Side-chain changes in a nanobody designed against 6-carboxy-5,6,7,8-tetrahydropterin synthase

The surface covered by the binder comprised the largely hydrophobic face of a helix, nearby loops, a strand tyrosine and the histidine-bearing C-terminal tail of the target, a gammaproteobacterial 6-carboxy-5,6,7,8-tetrahydropterin synthase. The binder was a nanobody (VHH) of 116 residues. All structures and effects on binding came from a predictive model and are plausible estimates at best, with none measured.

Target sequence: MYSIITKVTYEYAHRLMYHQGKCRHVHGHSGEVTVELTASVLNENGFVMDFNDIKTPLKQWINEHWDHAYLANRHDPLLPTLQANGMKIFIFDAEPSAEVMAAFLYWKINDFITRPEVRVKRVTVRETCTGSASYEPEHH

Starting nanobody sequence: QVQLQESGGGLVQAGGSLRLSCVASGRTDNLKTMVWFRQAPGKERKFVAAIYLGATFYAESVKGRFTISRDNAKNTVHLQMNSLKPEDTAVYYCHSFDSVTKEEYWGKGTQVTVSS

Modelled complex:
Amino acid sequence: MYSIITKVTYEYAHRLMYHQGKCRHVHGHSGEVTVELTASVLNENGFVMDFNDIKTPLKQWINEHWDHAYLANRHDPLLPTLQANGMKIFIFDAEPSAEVMAAFLYWKINDFITRPEVRVKRVTVRETCTGSASYEPEHH
Amino acid sequence: QVQLQESGGGLVQAGGSLRLSCVASGRTDNLKTMVWFRQAPGKERKFVAAIYLGATFYAESVKGRFTISRDNAKNTVHLQMNSLKPEDTAVYYCHSFDSVTKEEYWGKGTQVTVSS
């Protein structure tokens, strides 16, 4: 089993509406996502996958959808006002916690992978408010 | 030990709907993510939808047409499939992972066939 790691950074705002502390208020992070990929066999060039074949589409997706965006629970009462003012928004159907963000990217990255021998092992989302959360729904 | 059992597959015309169910039995306490995969004849098994901590996630090819949901009281996950296309024809598998024991579980699958 072979592995590679790549990282992407972005700026975002969110809140956790049911949080008992400061995170219930709108606040921002300089976020970092770390993606670990594995393969059972290497390709013809001796790689799990070329870093650019995963990093480029991941960075483009994050730049389009999460970077400089408000990440929101679909039930967030701020949404009508933010939408009426043309703000960049990404909507989750649950609290946009680091855990939910990591799970979302895990399954989204599977759409980028074209080789059947390559799998997403783990996604880790770092935020300065609460540390980091990792999502690893498969593997041991 | 965990067992996953799918039901609700069948034959449907394009544009139609089906509702799949997956019932989990056994030691289900640590099954935090429930996932649907599908496998068309001669192709790799592919991600369809997942549910985790109340959040839902979809492959782009099914987004807007399929809805995953979970009934924790019945240990059941559902996949509501609307606006079905011939490309949705596949065996649909329920999958979960025990985060404590690190064991994966798969159902036997249920066939969905969409005729044009």

Residues were numbered sequentially along each chain, without an antibody numbering scheme. In the starting model, target Trp107 was surrounded by binder Val35, Phe37, Phe47, Ala50 and Phe57. CDR2 lay along the helix and reached target Asp93, CDR1 formed a hydrogen bond to target Tyr135, and CDR3 met the tail. In the binder's framework, Glu44 rested against target Pro116, and Glu60 formed a salt bridge with target Lys108. Each mutant was made from, and compared with, the best design up to that point, termed the working design.

1. Ala50Gly/Gly54Tyr ranked far worse than the starting design, and the mutant could not be placed reliably on the target. In CDR2, Ala50 had lain against target Trp107, while Gly54 had only grazed target Asp93 and Ala94. Losing the methyl group may have loosened the packing around the tryptophan, or tyrosine may have disturbed a loop shape that depended on glycine.

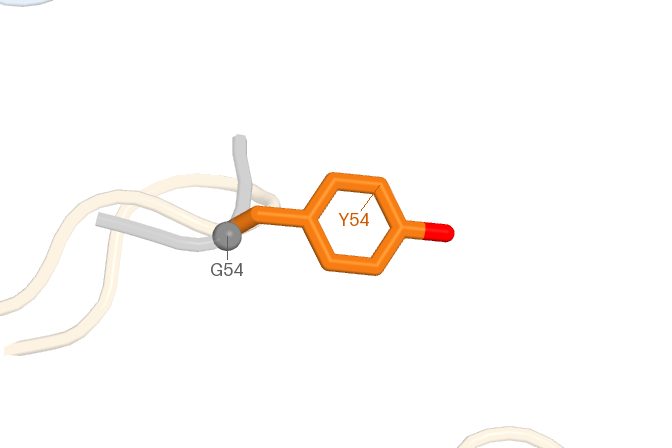
Gly54Tyr is laid onto the earlier design's pose, with the old side chain in gray and the new one in orange; target residues, blue in the close-ups, are too distant to be drawn here. Only one of the repeated predictions is pictured each time, with dashes for its possible hydrogen bonds; only those that persist from model to model count as bonds in the text.

2. Thr33Glu/Phe57Val was predicted to impair binding severely. In CDR1, Glu33 kept the threonine's hydrogen bond to target Tyr135. In CDR2, Phe57 had covered target Ala103, Phe104 and Trp107, whereas valine gave up Ala103 and touched Lys108. Binder Phe47 gained contact with target Asn110, but binder Ala55 left target Val100, and hydrogen bonds were lost between the binder Thr56 backbone and target Asp93 and between binder Glu104 and the target His139 backbone. The smaller valine may have let the binder shift along the helix, although a cost from the glutamate could not be excluded.

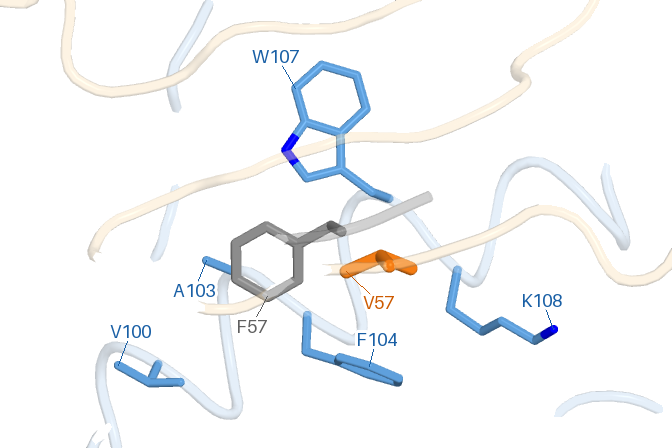
Phe57Val is shown with target Val100, Ala103, Phe104, Trp107 and Lys108.

3. Tyr52His/Val100Lys came out far behind in the prediction, with no dependable binding mode. Tyr52 of CDR2 had bridged Glu99 and Ala103 of the target helix and target Tyr135, while the binder's own Val100, in CDR3, had made no consistent contact. The smaller, more polar histidine plausibly filled the tyrosine's site less well, but the two changes were not separated.

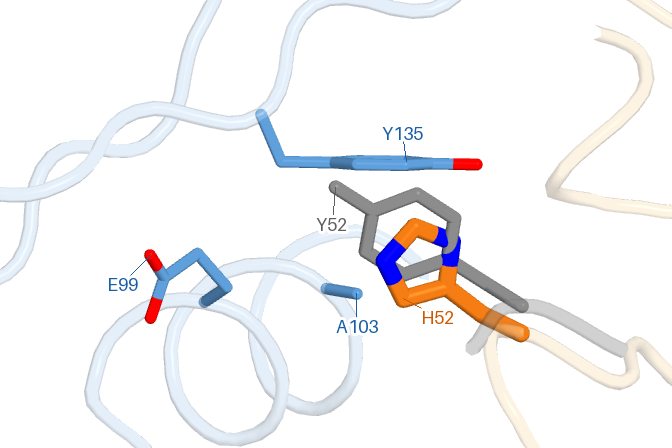
Tyr52His is shown beside target Glu99, Ala103 and Tyr135.

4. Leu53Phe/Ala59Tyr gave a much poorer predicted binder, whose position on the target was uncertain. Both changes enlarged CDR2 side chains: Leu53 had rested on target Val100, and Ala59 had just reached target Asp111. One or both sites may have lacked room for a rigid aromatic ring.

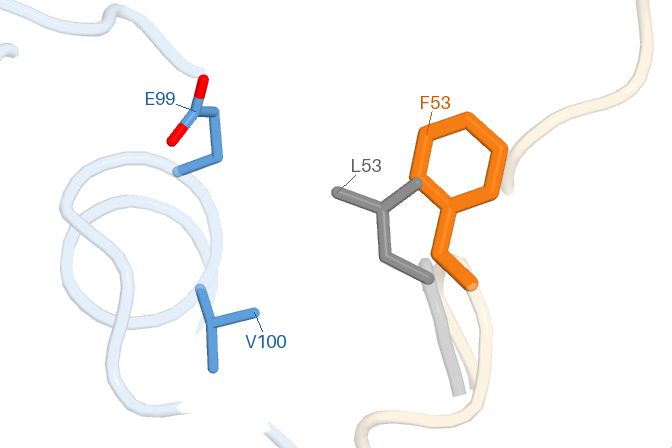
Leu53Phe is overlaid on the earlier design's pose, with target Glu99 and Val100.

5. Asn30Gly/Thr33Ser ranked higher and became the working design. Position 30 of CDR1 had no lasting contact with the target as either residue. Ser33 retained the hydrogen bond to target Tyr135 and also packed against that residue. Elsewhere, binder Leu53 gained contact with target Glu99, and binder Lys63 came near the like-charged target Lys108. Keeping the hydroxyl while dropping the methyl group may have allowed a closer approach to the tyrosine, though the glycine could also have helped by relaxing the loop.

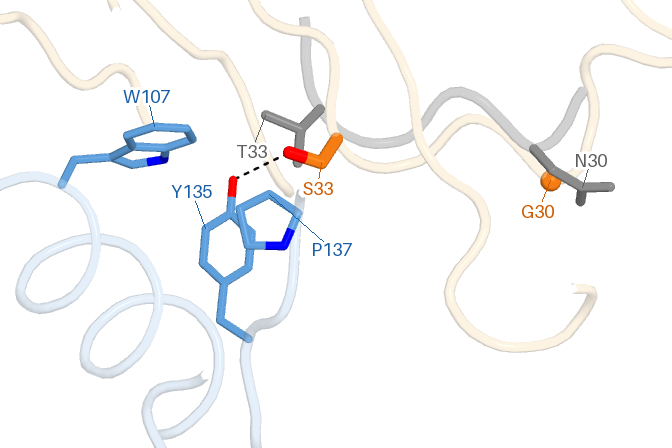
Thr33Ser and Asn30Gly are shown with target Trp107, Tyr135 and Pro137.

6. Ser33Val/Phe97Gln ranked far below the new working design and yielded no trustworthy complex. Valine lacked the hydroxyl with which serine could bond to target Tyr135. In CDR3, a flexible polar side chain replaced the ring that had lain across target Pro137, Glu138 and His139. Either loss could have accounted for the result.

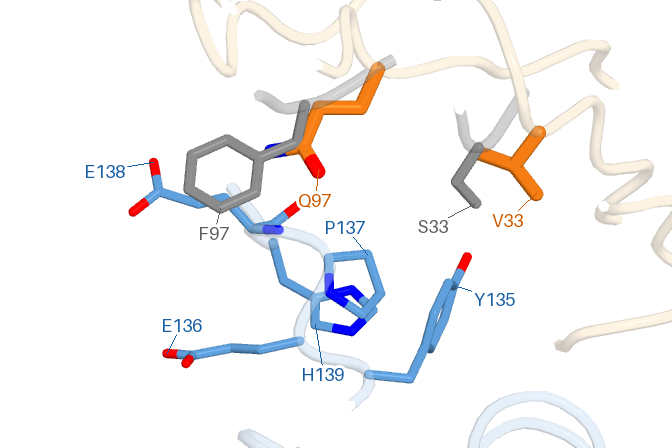
Phe97Gln and Ser33Val are shown with the target segment from Tyr135 to His139.

7. With Thr56Arg/Glu104Trp, predicted binding was greatly impaired, and the binder's placement was unresolved. Thr56 of CDR2 had formed hydrogen bonds to target Asp93 through both backbone and side chain, and Glu104 of CDR3 had leaned on target His139. Although arginine complements aspartate in charge, it may have been too long to reproduce the threonine's geometry, and tryptophan may have been too bulky beside the tail.

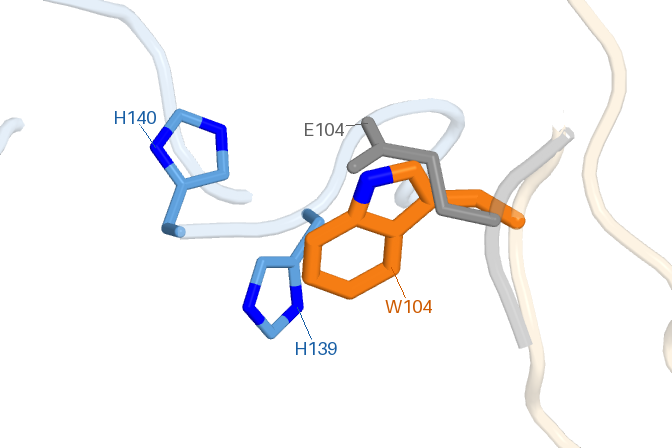
Glu104Trp is superimposed on the earlier design's pose, near target His139 and His140.

8. The single change Glu104Asp came out well behind in the prediction. Aspartate kept the negative charge and, like glutamate, lay against target His139. The side chain was one methylene group shorter, but the contacts did not explain so large a drop.

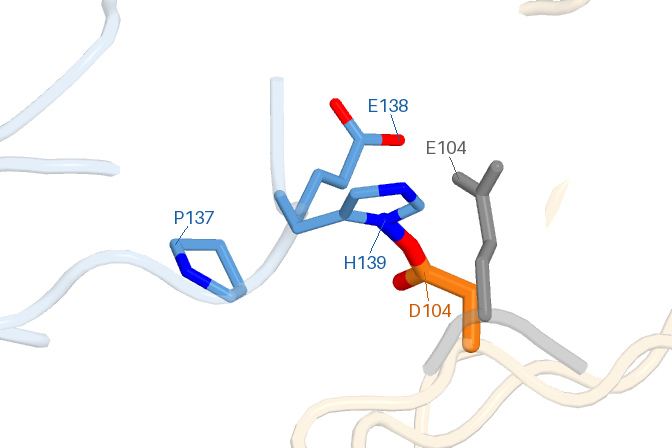
Glu104Asp is shown with target Pro137, Glu138 and His139.

9. Phe97Gly/Glu104Asp was predicted to improve binding, and both changes were carried forward. Where the phenylalanine had covered target Pro137, Glu138 and His139, Gly97 only brushed Pro137 and His139. Binder Asp104 now fitted against target Glu138, His139 and His140 and formed hydrogen bonds to the backbone of both histidines, while binder Lys102 also reached His139. Because Glu104Asp alone had ranked far lower, its outcome depended on position 97. Removing the ring probably let the tail settle where the short carboxylate could engage its backbone. Phe97Gly was not examined alone.

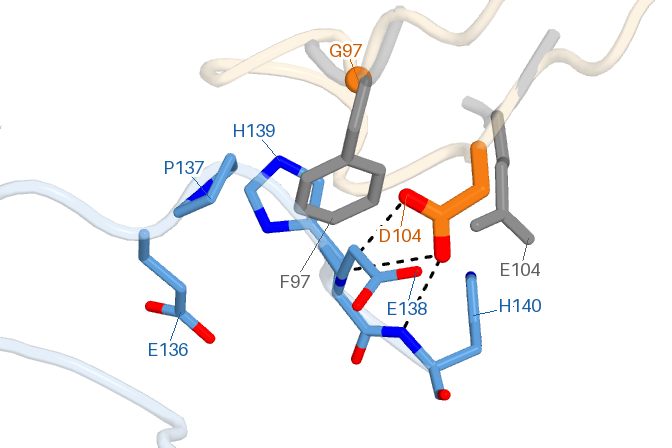
Glu104Asp and Phe97Gly are shown with the target tail from Glu136 to His140.

10. Tyr52Trp/Gly97Met ranked far worse, and the prediction settled on no clear arrangement. The larger indole may not have fitted where Tyr52 had met target Glu99, Ala103 and Tyr135. Methionine also returned bulk to a position that had lightly touched target Pro137 and His139, possibly displacing the tail.

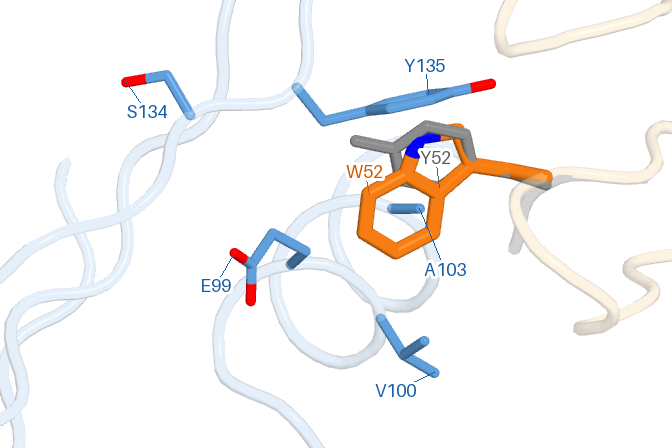
Tyr52Trp is laid onto the earlier design's pose, among target Glu99, Val100, Ala103, Ser134 and Tyr135.

11. Gly54Ile produced a far poorer predicted binder that could not be positioned with confidence. The glycine's contact with target Asp93 and Ala94 had been marginal, so its value more likely lay in its small size or in a CDR2 backbone conformation that other residues adopt poorly. This reading also fitted mutant 1, which had carried tyrosine here.

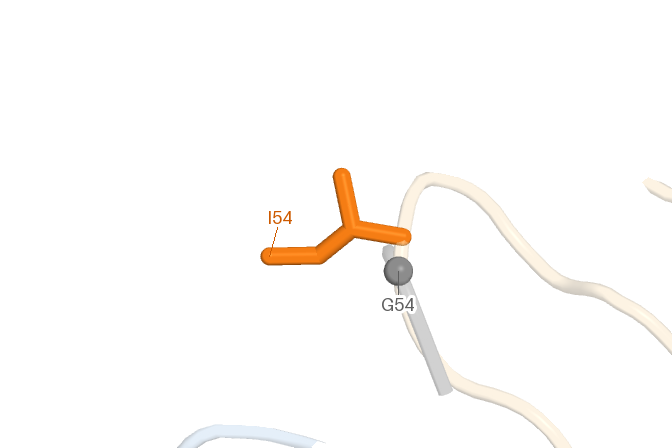
Gly54Ile is shown with no target residue near enough to be drawn.

12. Phe57Met was predicted to impair binding sharply, leaving no well-defined complex. Methionine preserved hydrophobicity but not the flat ring that had spanned target Ala103, Phe104 and Trp107. This isolated change, consistent with the valine in mutant 2, suggested that the helix face favored a broad aromatic partner.

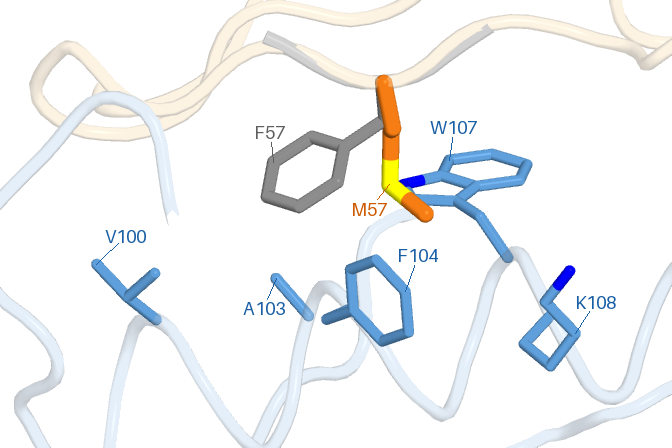
Phe57Met is overlaid on the earlier design's pose, with target Val100, Ala103, Phe104, Trp107 and Lys108.

13. Gly97Gln fell far behind in the prediction, and its binding mode was indeterminate. Glycine had scarcely touched target Pro137 and His139, so there was little direct contact to lose. Phenylalanine, methionine and glutamine at this position had each appeared with Asp104 in a much lower-ranked mutant, suggesting that the aspartate's hold on the tail required open space here.

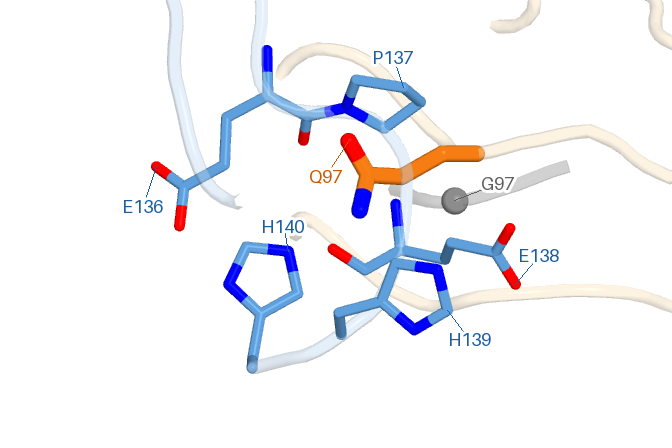
Gly97Gln is shown beside target residues Glu136 to His140.

14. Ser99Glu ranked better and was retained in the working design. This CDR3 position made only glancing contact with target His139 before and after, so the contacts did not account for the gain. A negative charge near the tail histidines, or an effect on loop shape, may have contributed.

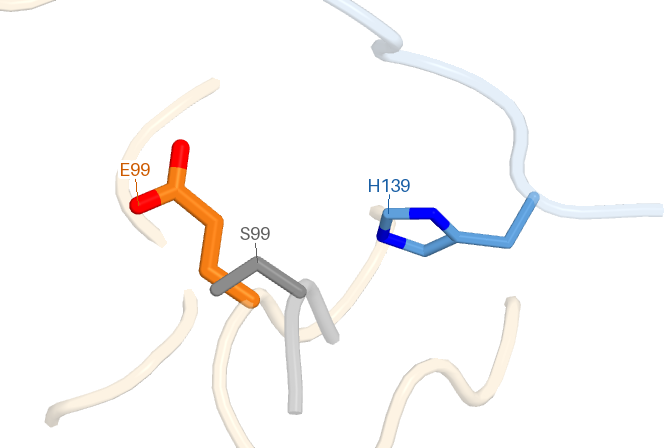
Ser99Glu is shown with target His139.

15. Asp98Met/Asp104Phe ranked much lower. In CDR3, the backbone of Asp98 had formed a hydrogen bond to target His139, whereas Met98 made no persistent contact. Binder Phe104 lay against target Pro137, Glu138 and His139, but lost His140 and the aspartate's hydrogen bonds. Binder Phe37 gained contact with target Trp107 and Glu138, and binder His95 exchanged its packing against Glu138 for a hydrogen bond to the Pro137 backbone. The salt bridge from binder Arg45 to target Glu138 disappeared, as did the contact of binder Lys102 with His139. The added hydrophobic packing apparently did not compensate for the polar interactions lost.

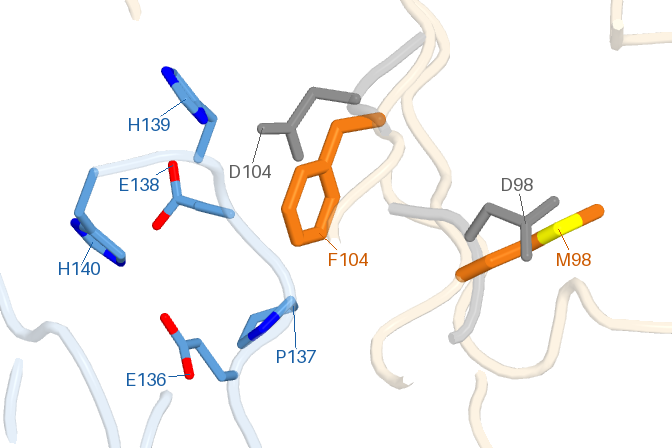
Asp104Phe and Asp98Met are shown with target residues Glu136 to His140.

The best design overall was mutant 14, which carried Asn30Gly/Thr33Ser/Phe97Gly/Ser99Glu/Glu104Asp. It ranked far better than the starting nanobody, and its interface was predicted with confidence.

Final nanobody sequence: QVQLQESGGGLVQAGGSLRLSCVASGRTDGLKSMVWFRQAPGKERKFVAAIYLGATFYAESVKGRFTISRDNAKNTVHLQMNSLKPEDTAVYYCHSGDEVTKEDYWGKGTQVTVSS

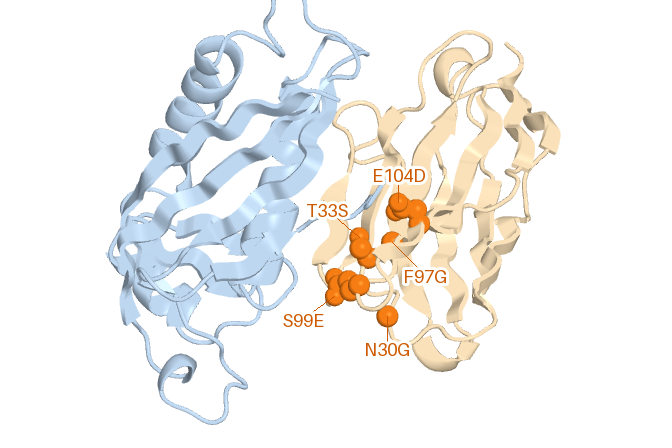
The whole final complex is shown with the target in pale blue, the binder in pale orange and the side chains that differ from the start as orange spheres.

On the target helix, the predictions favored a closely fitted hydrophobic and aromatic surface. Binder Phe57 covered target Ala103, Phe104 and Trp107, with binder Val35, Phe47 and Ala50 also meeting the tryptophan. Binder Tyr52 bridged the helix and target Tyr135, and binder Leu53 and Ala55 covered target Val100. Small hydroxyl residues suited the edges, with binder Ser33 at target Tyr135 and binder Thr56 at target Asp93. Single changes supported the preference for Phe57 and Gly54, whereas the evidence for the rest of this surface came from paired changes or from contacts alone.

At the target tail, the predictions favored an open, polar CDR3: Gly97 together with Asp104 bonding to the backbone of target His139 and His140, and Glu99 nearby in the loop. Binder Arg45, His95, Asp98 and Lys102 supplied further contacts to the tail. The changes to avoid, as predicted, were removing the ring at binder position 57, placing a bulky residue at 54, and combining Asp104 with a large side chain at 97. Less certainly, the predictions also disfavored resizing Tyr52 or introducing an aromatic residue at binder position 104.